Mutating a nanobody against a GreA/GreB family elongation factor

The target, a GreA/GreB family elongation factor from Cytophagales: MMTTGQKRIVTLEDYNRLMQLIEPLRVKREMPLHVEHLLARLGNAELVDQQEVGKNIITMNTKMLLKNLSNGREAQITLAYPKEANHLNSRISIFSDIGVSLLGSKRGEVVTWQTPVGQGQFCVEEVLYQPEAAKEFQL

The starting nanobody: QVQLQESGGGLVQPGGSLRLSCAASGTFFGAIFTGWYRQAPGKERELVASIDSDGDAMYAESVEGRFTISRDNVKNTLYLQMNSLKPEDTAMYYCRDPSAGSWGQGTQVTVSS

Predicted starting complex, target first:
């Protein structure tokens, strides 16, 4: 079942840092659509302390295994801040449809985004590394 | 696993152009991102260019302004247009997405006078 309209869980640290990155774009009216979607999700998010976030929540800098439900193929990616995005290491920018779809989801959740051949459906199969679970705060 | 087949390499003089192609079979392509990589003898593979599902491209600093990545959704094909080629661009070129298992054979690009 696809989860829609559900609150996403975002740490206070990630929220504050993301808002600081978004605010200049909003003031200058230079926001791409996916950044507008991110802002809306952050405004509706359940905010939690980074020391209290569940280990299965996709936070910033979390590495995960995604399973494409249409063909069963798996990919490992990391959700990254824009300046740290790097496709060589599969680090996907939060400023993308993919990144916005992943932030605050949890293991077992199905997330979707548009692809060149239609809507893709992906299961967050595993959380491979979450900074908060590894007690690596202030990343 | 998606099977990707590279083609379009060859021998070209400095300043020349080549267009590389990557045909995908079996399943959809570029749902997360896809890209071109290269490996020169004795060096590690490096990302040359990538394009995400939104169509946003990233380029290695060494090729920015000279190379253009694109894709054709009807043909399920990824392209790399390489202009103003330099001897330093000589390498085996590969295409790949995040779900790829092993690397393919690649296509050789050789830039020499």
């Amino acid at each position: 079942m696809m989860t829609t309209g559900q609150k996403r869980i975002v740490t206070l640290e990630d929220y504050n840092r993301l808002m600081q990155l978004i605010e200049p774009l909003r003031v200058k009216r230079e926001m791409p659509l996916h950044v507008e979607h991110l802002l809306a999700r952050l405004g509706n998010a359940e905010l939690v302390d980074q020391q209290e976030v569940g280990k299965n929540i996709i936070t910033m800098n979390t590495k995960m295994l995604l399973k494409n439900l249409s063909n069963g193929r798996e990919a490992q990616i990391t959700l990254a801040y824009p300046k740290e995005a790097n496709h060589l290491n599969s680090r996907i920018s939060i400023f993308s449809d993919i990144g916005v779809s992943l932030l605050g989801s949890k293991r077992g959740e199905v997330v979707t985004w548009q692809t060149p051949v239609g809507q893709g459906q992906f299961c967050v199969e595993e959380v491979l590394y979450q900074p908060e679970a590894a007690k690596e705060f202030q990343l | 696993q998606v099977q990707l087949q590279e083609s379009g390499g060859g021998l070209v003089q400095p300043g020349g152009s080549l267009r590389l192609s990557c045909a995908a079979s079996g399943t959809f392509f570029g749902a997360i991102f896809t890209g071109w990589y290269r490996q020169a003898p004795g060096k590690e593979r490096e990302l040359v260019a990538s394009i995400d599902s939104d169509g946003d491209a990233m380029y290695a600093e060494s090729v920015e302004g000279r190379f253009t990545i694109s894709r054709d959704n009807v043909k399920n094909t990824l392209y790399l247009q390489m202009n103003s080629l330099k001897p330093e661009d000589t390498a085996m070129y590969y295409c790949r997405d995040p779900s790829a298992g092993s690397w393919g054979q690649g296509t050789q690009v050789t830039v020499s006078s």

The site spans strands bearing the target's N68, R73, I77, W113 and F122, loops bearing H87, L88 and P116, and helical I98. Numbering is sequential along each chain, not an antibody scheme. Nothing is measured in a lab: every structure and outcome is computed. Mutations always refer to the binder, and each step is compared with the baseline, the best design so far.

What do A31D in CDR1 and D56E in CDR2 do together? They are predicted to stabilize the complex, and both enter the baseline. A31 packs against the target's T115 and F122 and makes a backbone hydrogen bond to W113. Aspartate gives up T115, keeps the rest and adds a hydrogen bond to the target's N68, whose amide suits a carboxylate. Position 56 has no lasting contact either way, so the new bond is the likelier cause, though neither mutation is tested alone.

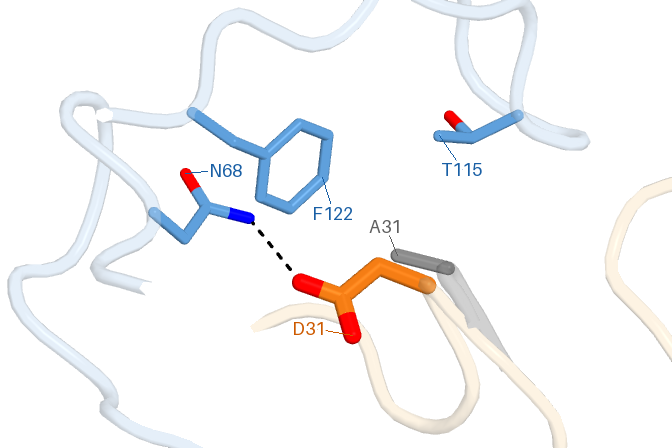
A31D beside target N68, T115 and F122, with the old side chain gray, the new one orange and target residues blue. In every panel, a dashed line is a polar contact in that particular model; the text goes by what most predictions agree on, which may be fewer bonds.

How do T27S in CDR1 and S50A in CDR2 fare? Predicted affinity falls sharply. T27 hydrogen-bonds to the target's N71 and rests against N71 and R73, which serine only grazes. A50 still touches the target's H87 but lacks the hydroxyl that bonded to it. Either loss could matter, and added packing by the binder's L47 and R71 does not compensate.

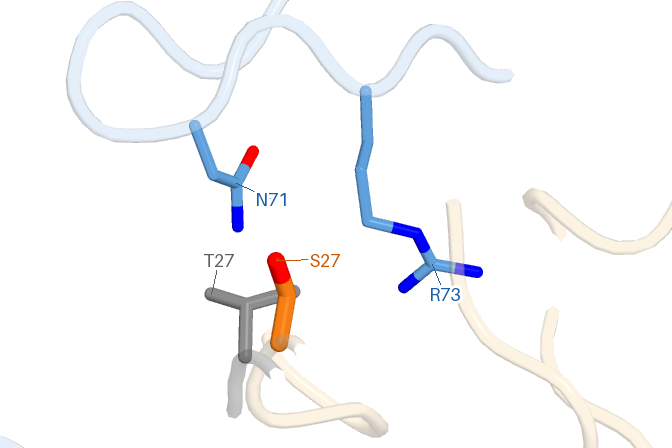
T27S beside target N71 and R73.

What about S50K with D97E in CDR3? The predicted effect is strongly negative, and no reliable pose emerges. In the baseline, S50 bonds to the target's H87 and the binder's D97 forms a salt bridge with the target's R73. Lysine may be too long, or glutamate may misplace the charge.

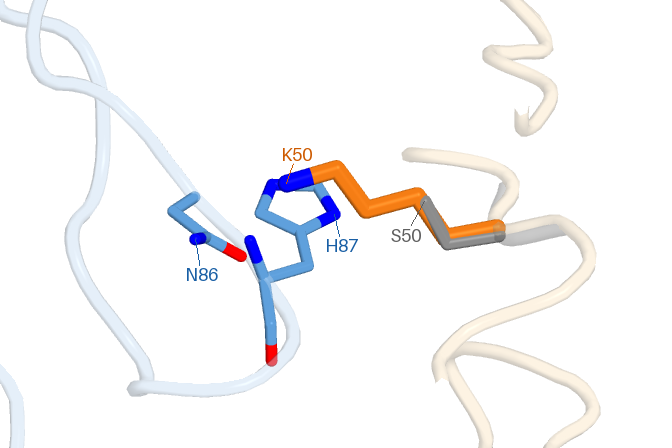
S50K near target N86 and H87, overlaid on the earlier pose.

What happens with I32F in CDR1? This variant is predicted to bind much more weakly. Isoleucine lies against the target's I98, whereas phenylalanine touches L66, A75, I77, W113 and F122. These hydrophobic neighbors look suitable for a ring, so the contacts do not explain the drop. Touching more residues need not mean fitting better.

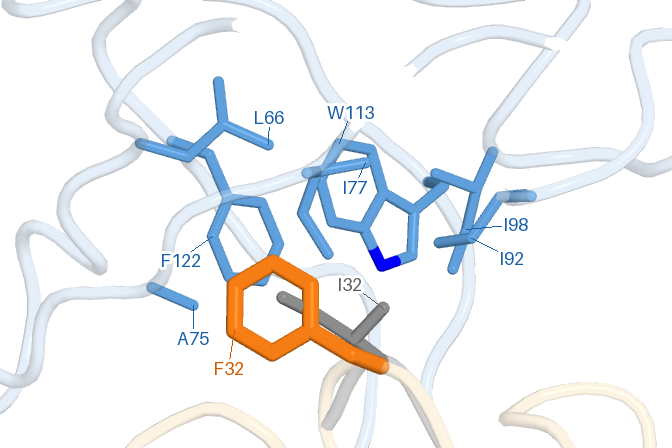
I32F among target L66, A75, I77, I92, I98, W113 and F122.

How does the complex respond to D31S with A100Y in CDR3? It is predicted to be greatly destabilized, with the binding position left uncertain. Serine removes the carboxylate that bonds to the target's N68, while tyrosine adds bulk where A100 only brushes the target's R73. Their effects cannot be separated.

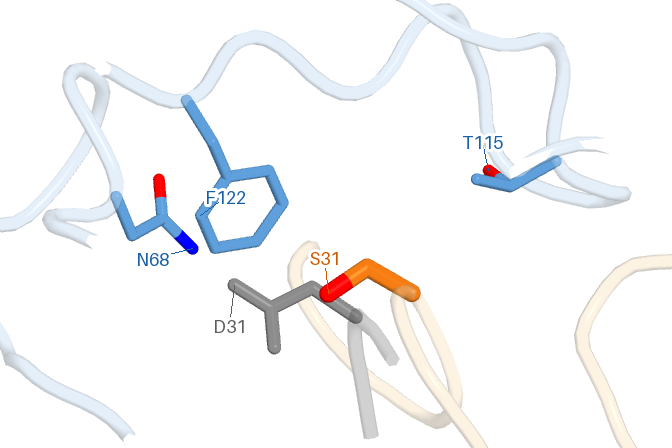
D31S beside target N68, T115 and F122.

What follows from T27W with S99L in CDR3? Predicted affinity drops steeply, and the model cannot place the binder with confidence. T27 bonds to the target's N71, while S99 packs against R73 and bonds to the backbone of E74. Larger hydrophobic residues plausibly suit this polar patch poorly.

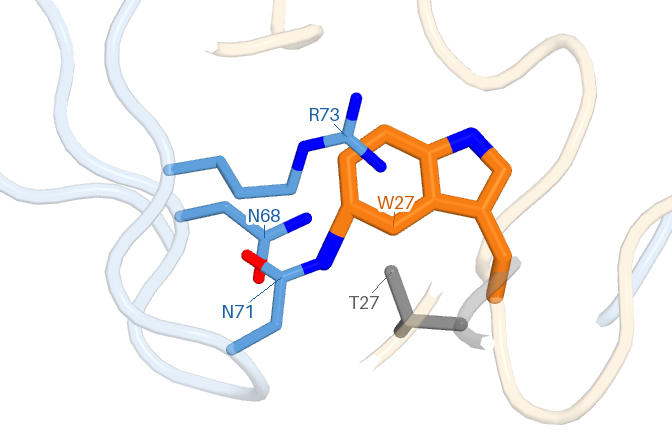
T27W near target N68, N71 and R73.

What does S53L in CDR2 do? The pair is predicted to bind far more weakly, with no dependable pose. S53 only skims the target's I98 and the stretch from W113 to P116. Leucine may not fit there, so light contact need not mean spare room.

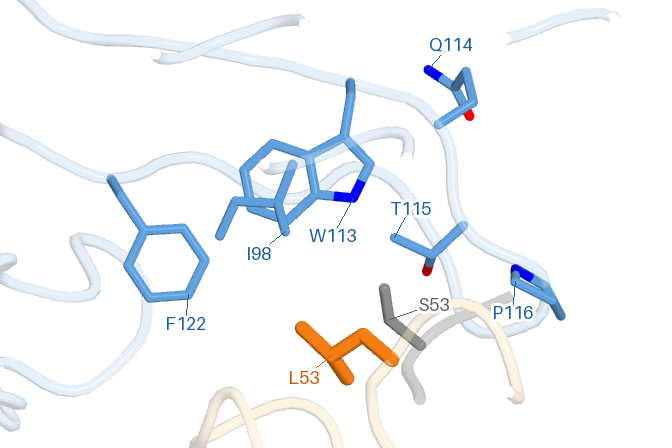
S53L near target I98, W113 to P116 and F122.

And S53G together with D97E? The predicted effect is heavily negative, leaving the pose unresolved. Glycine removes the hydroxyl near the target's Q114 and may loosen CDR2. Glutamate also lengthens the side chain that pairs with the target's R73, so neither mutation can be singled out.

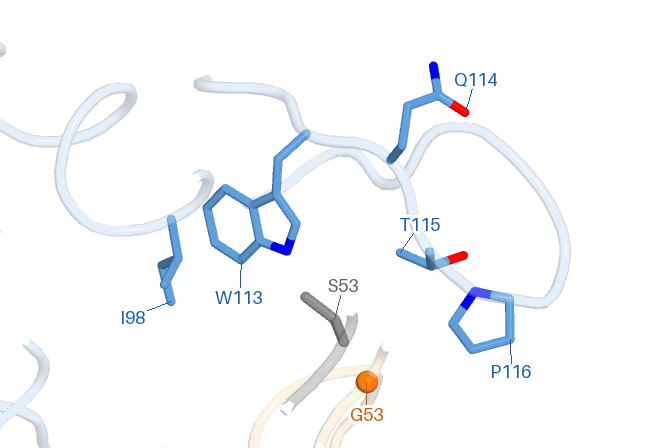
S53G near target I98 and W113 to P116.

What is the effect of S50Q alone? It is predicted to destabilize the complex severely, and no clear pose remains. Glutamine can hydrogen-bond, as serine does with the target's H87, but it reaches much farther. Polarity alone appears insufficient here.

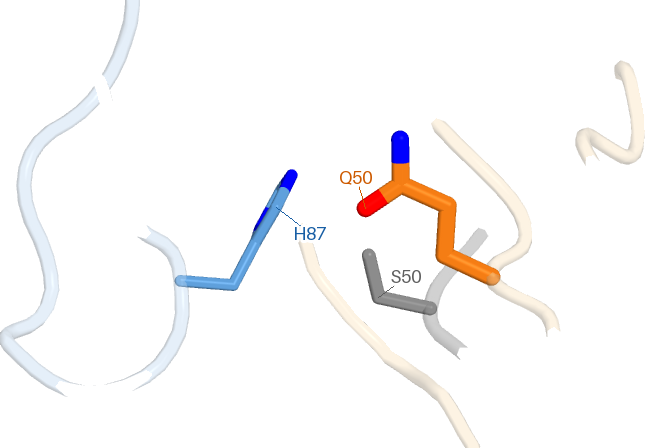
S50Q beside target H87.

How do D31A and S99P compare with the baseline? Predicted affinity is far lower, and the docking is uncertain. Alanine forfeits the bond to the target's N68. Proline constrains CDR3 and has neither a hydroxyl nor a backbone NH to offer the target's E74. Since the starting design docks with A31, proline is the stronger suspect.

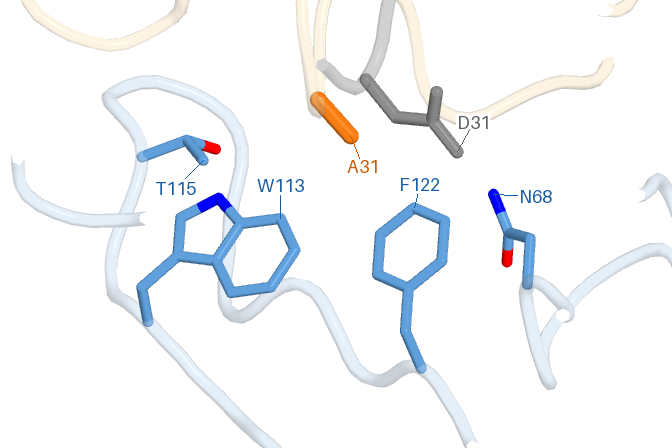
D31A near target N68, W113, T115 and F122.

What comes of S50E with P98A in CDR3? The variant is predicted to bind much more weakly. E50 retains a hydrogen bond to the target's H87, while A98 grazes only A75 of the residues proline skimmed. Elsewhere, the binder's F28 leaves the target's P116 and V117, the binder's N73 leaves P116, and its F29 meets the target's N68, R73 and E74. Keeping the bond is not enough, perhaps because the binder shifts.

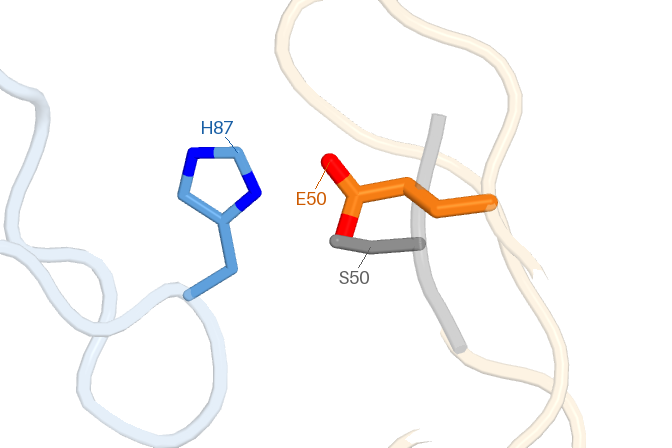
S50E beside target H87.

How does D97V play out? The predicted effect is strongly negative, without a trustworthy pose. Uncharged valine cannot form aspartate's salt bridge with the target's R73. As the only mutation, it suggests that this charge pair helps anchor CDR3.

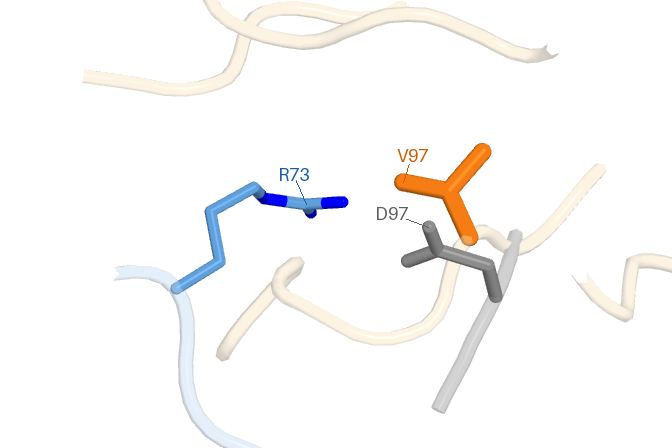
D97V beside target R73, overlaid on the earlier pose.

What does S50T bring? Predicted affinity plunges, and the binder finds no convincing position. Threonine keeps the hydroxyl serine uses to bond to the target's H87 and adds just a methyl group. The position seems very sensitive to shape.

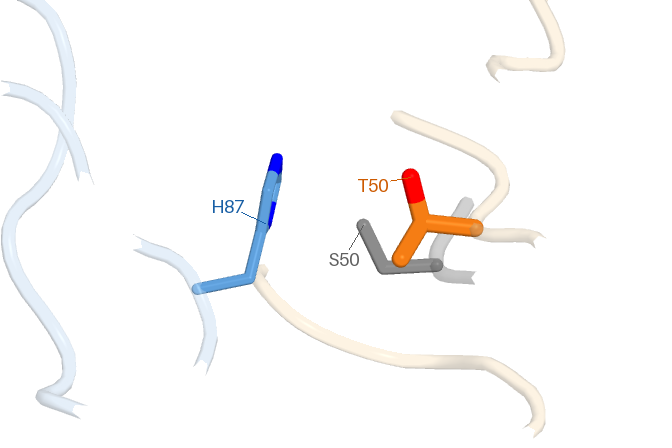
S50T beside target H87.

What about D31V with S50H? They are predicted to destabilize the complex greatly, and its arrangement becomes unclear. Valine's side chain cannot hydrogen-bond to the target's N68, and histidine puts a ring where little serine meets the target's H87. Either could be responsible.

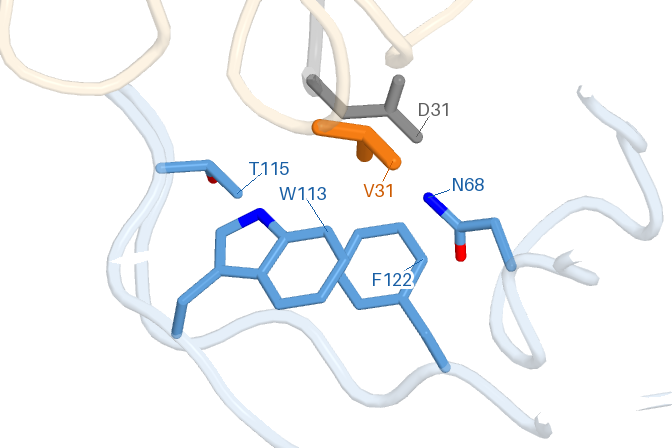
D31V near target N68, W113, T115 and F122, overlaid on the earlier pose.

How do F33I in CDR1 and D97L fare? Binding is predicted to be far weaker, with no reliable pose. Isoleucine replaces a ring that lies against the target's H87, S90 and I92, and leucine removes the charge facing R73. Given the D97V result, the lost salt bridge could suffice, leaving the role of F33 open.

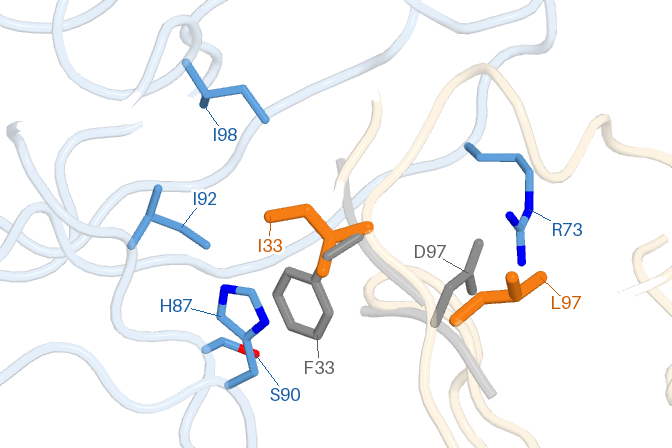
F33I and D97L near target R73, H87, S90, I92 and I98, overlaid on the earlier pose.

What does D52L in CDR2 do? Predicted affinity rises, and this variant becomes the baseline. Aspartate has no lasting target contact, whereas leucine packs against the target's H87. The binder's I32 also moves from the target's I98 to I77, and its P98 settles against A75 and I77. Trading an unpaired charge for a nonpolar surface against the histidine ring plausibly explains the gain.

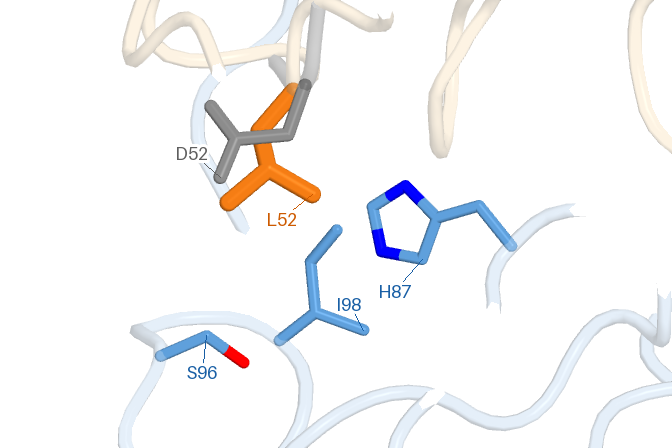
D52L near target H87, S96 and I98.

The best design carries A31D, D52L and D56E, and is predicted to bind far more tightly than the start, with a confidently modelled interface: QVQLQESGGGLVQPGGSLRLSCAASGTFFGDIFTGWYRQAPGKERELVASILSDGEAMYAESVEGRFTISRDNVKNTLYLQMNSLKPEDTAMYYCRDPSAGSWGQGTQVTVSS

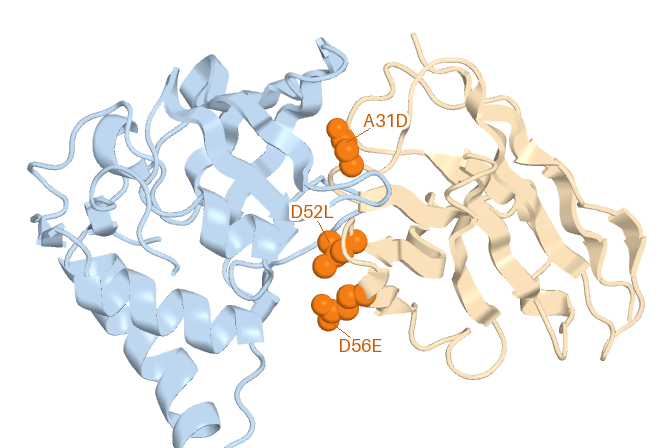
The final complex, with the target pale blue, the binder pale orange and side chains that differ from the start as orange spheres.

Against this target, the predictions favor short polar side chains beside hydrophobic packing. Around the target's H87, they favor serine at binder position 50 and leucine at 52, alongside F33. They favor aspartate at binder 97 for the target's R73, and small serine at 53, which in the best design bonds to the target's Q114 backbone. With less certainty, since these change only in pairs, they favor D31 for the target's N68, T27 for its N71 and S99 for its E74 backbone. The binder's I32 and P98 cover the target's I77, and its F28 covers P116 and V117. The predictions argue against enlarging binder positions 50 or 53, placing phenylalanine at 32 or removing the charge at 97.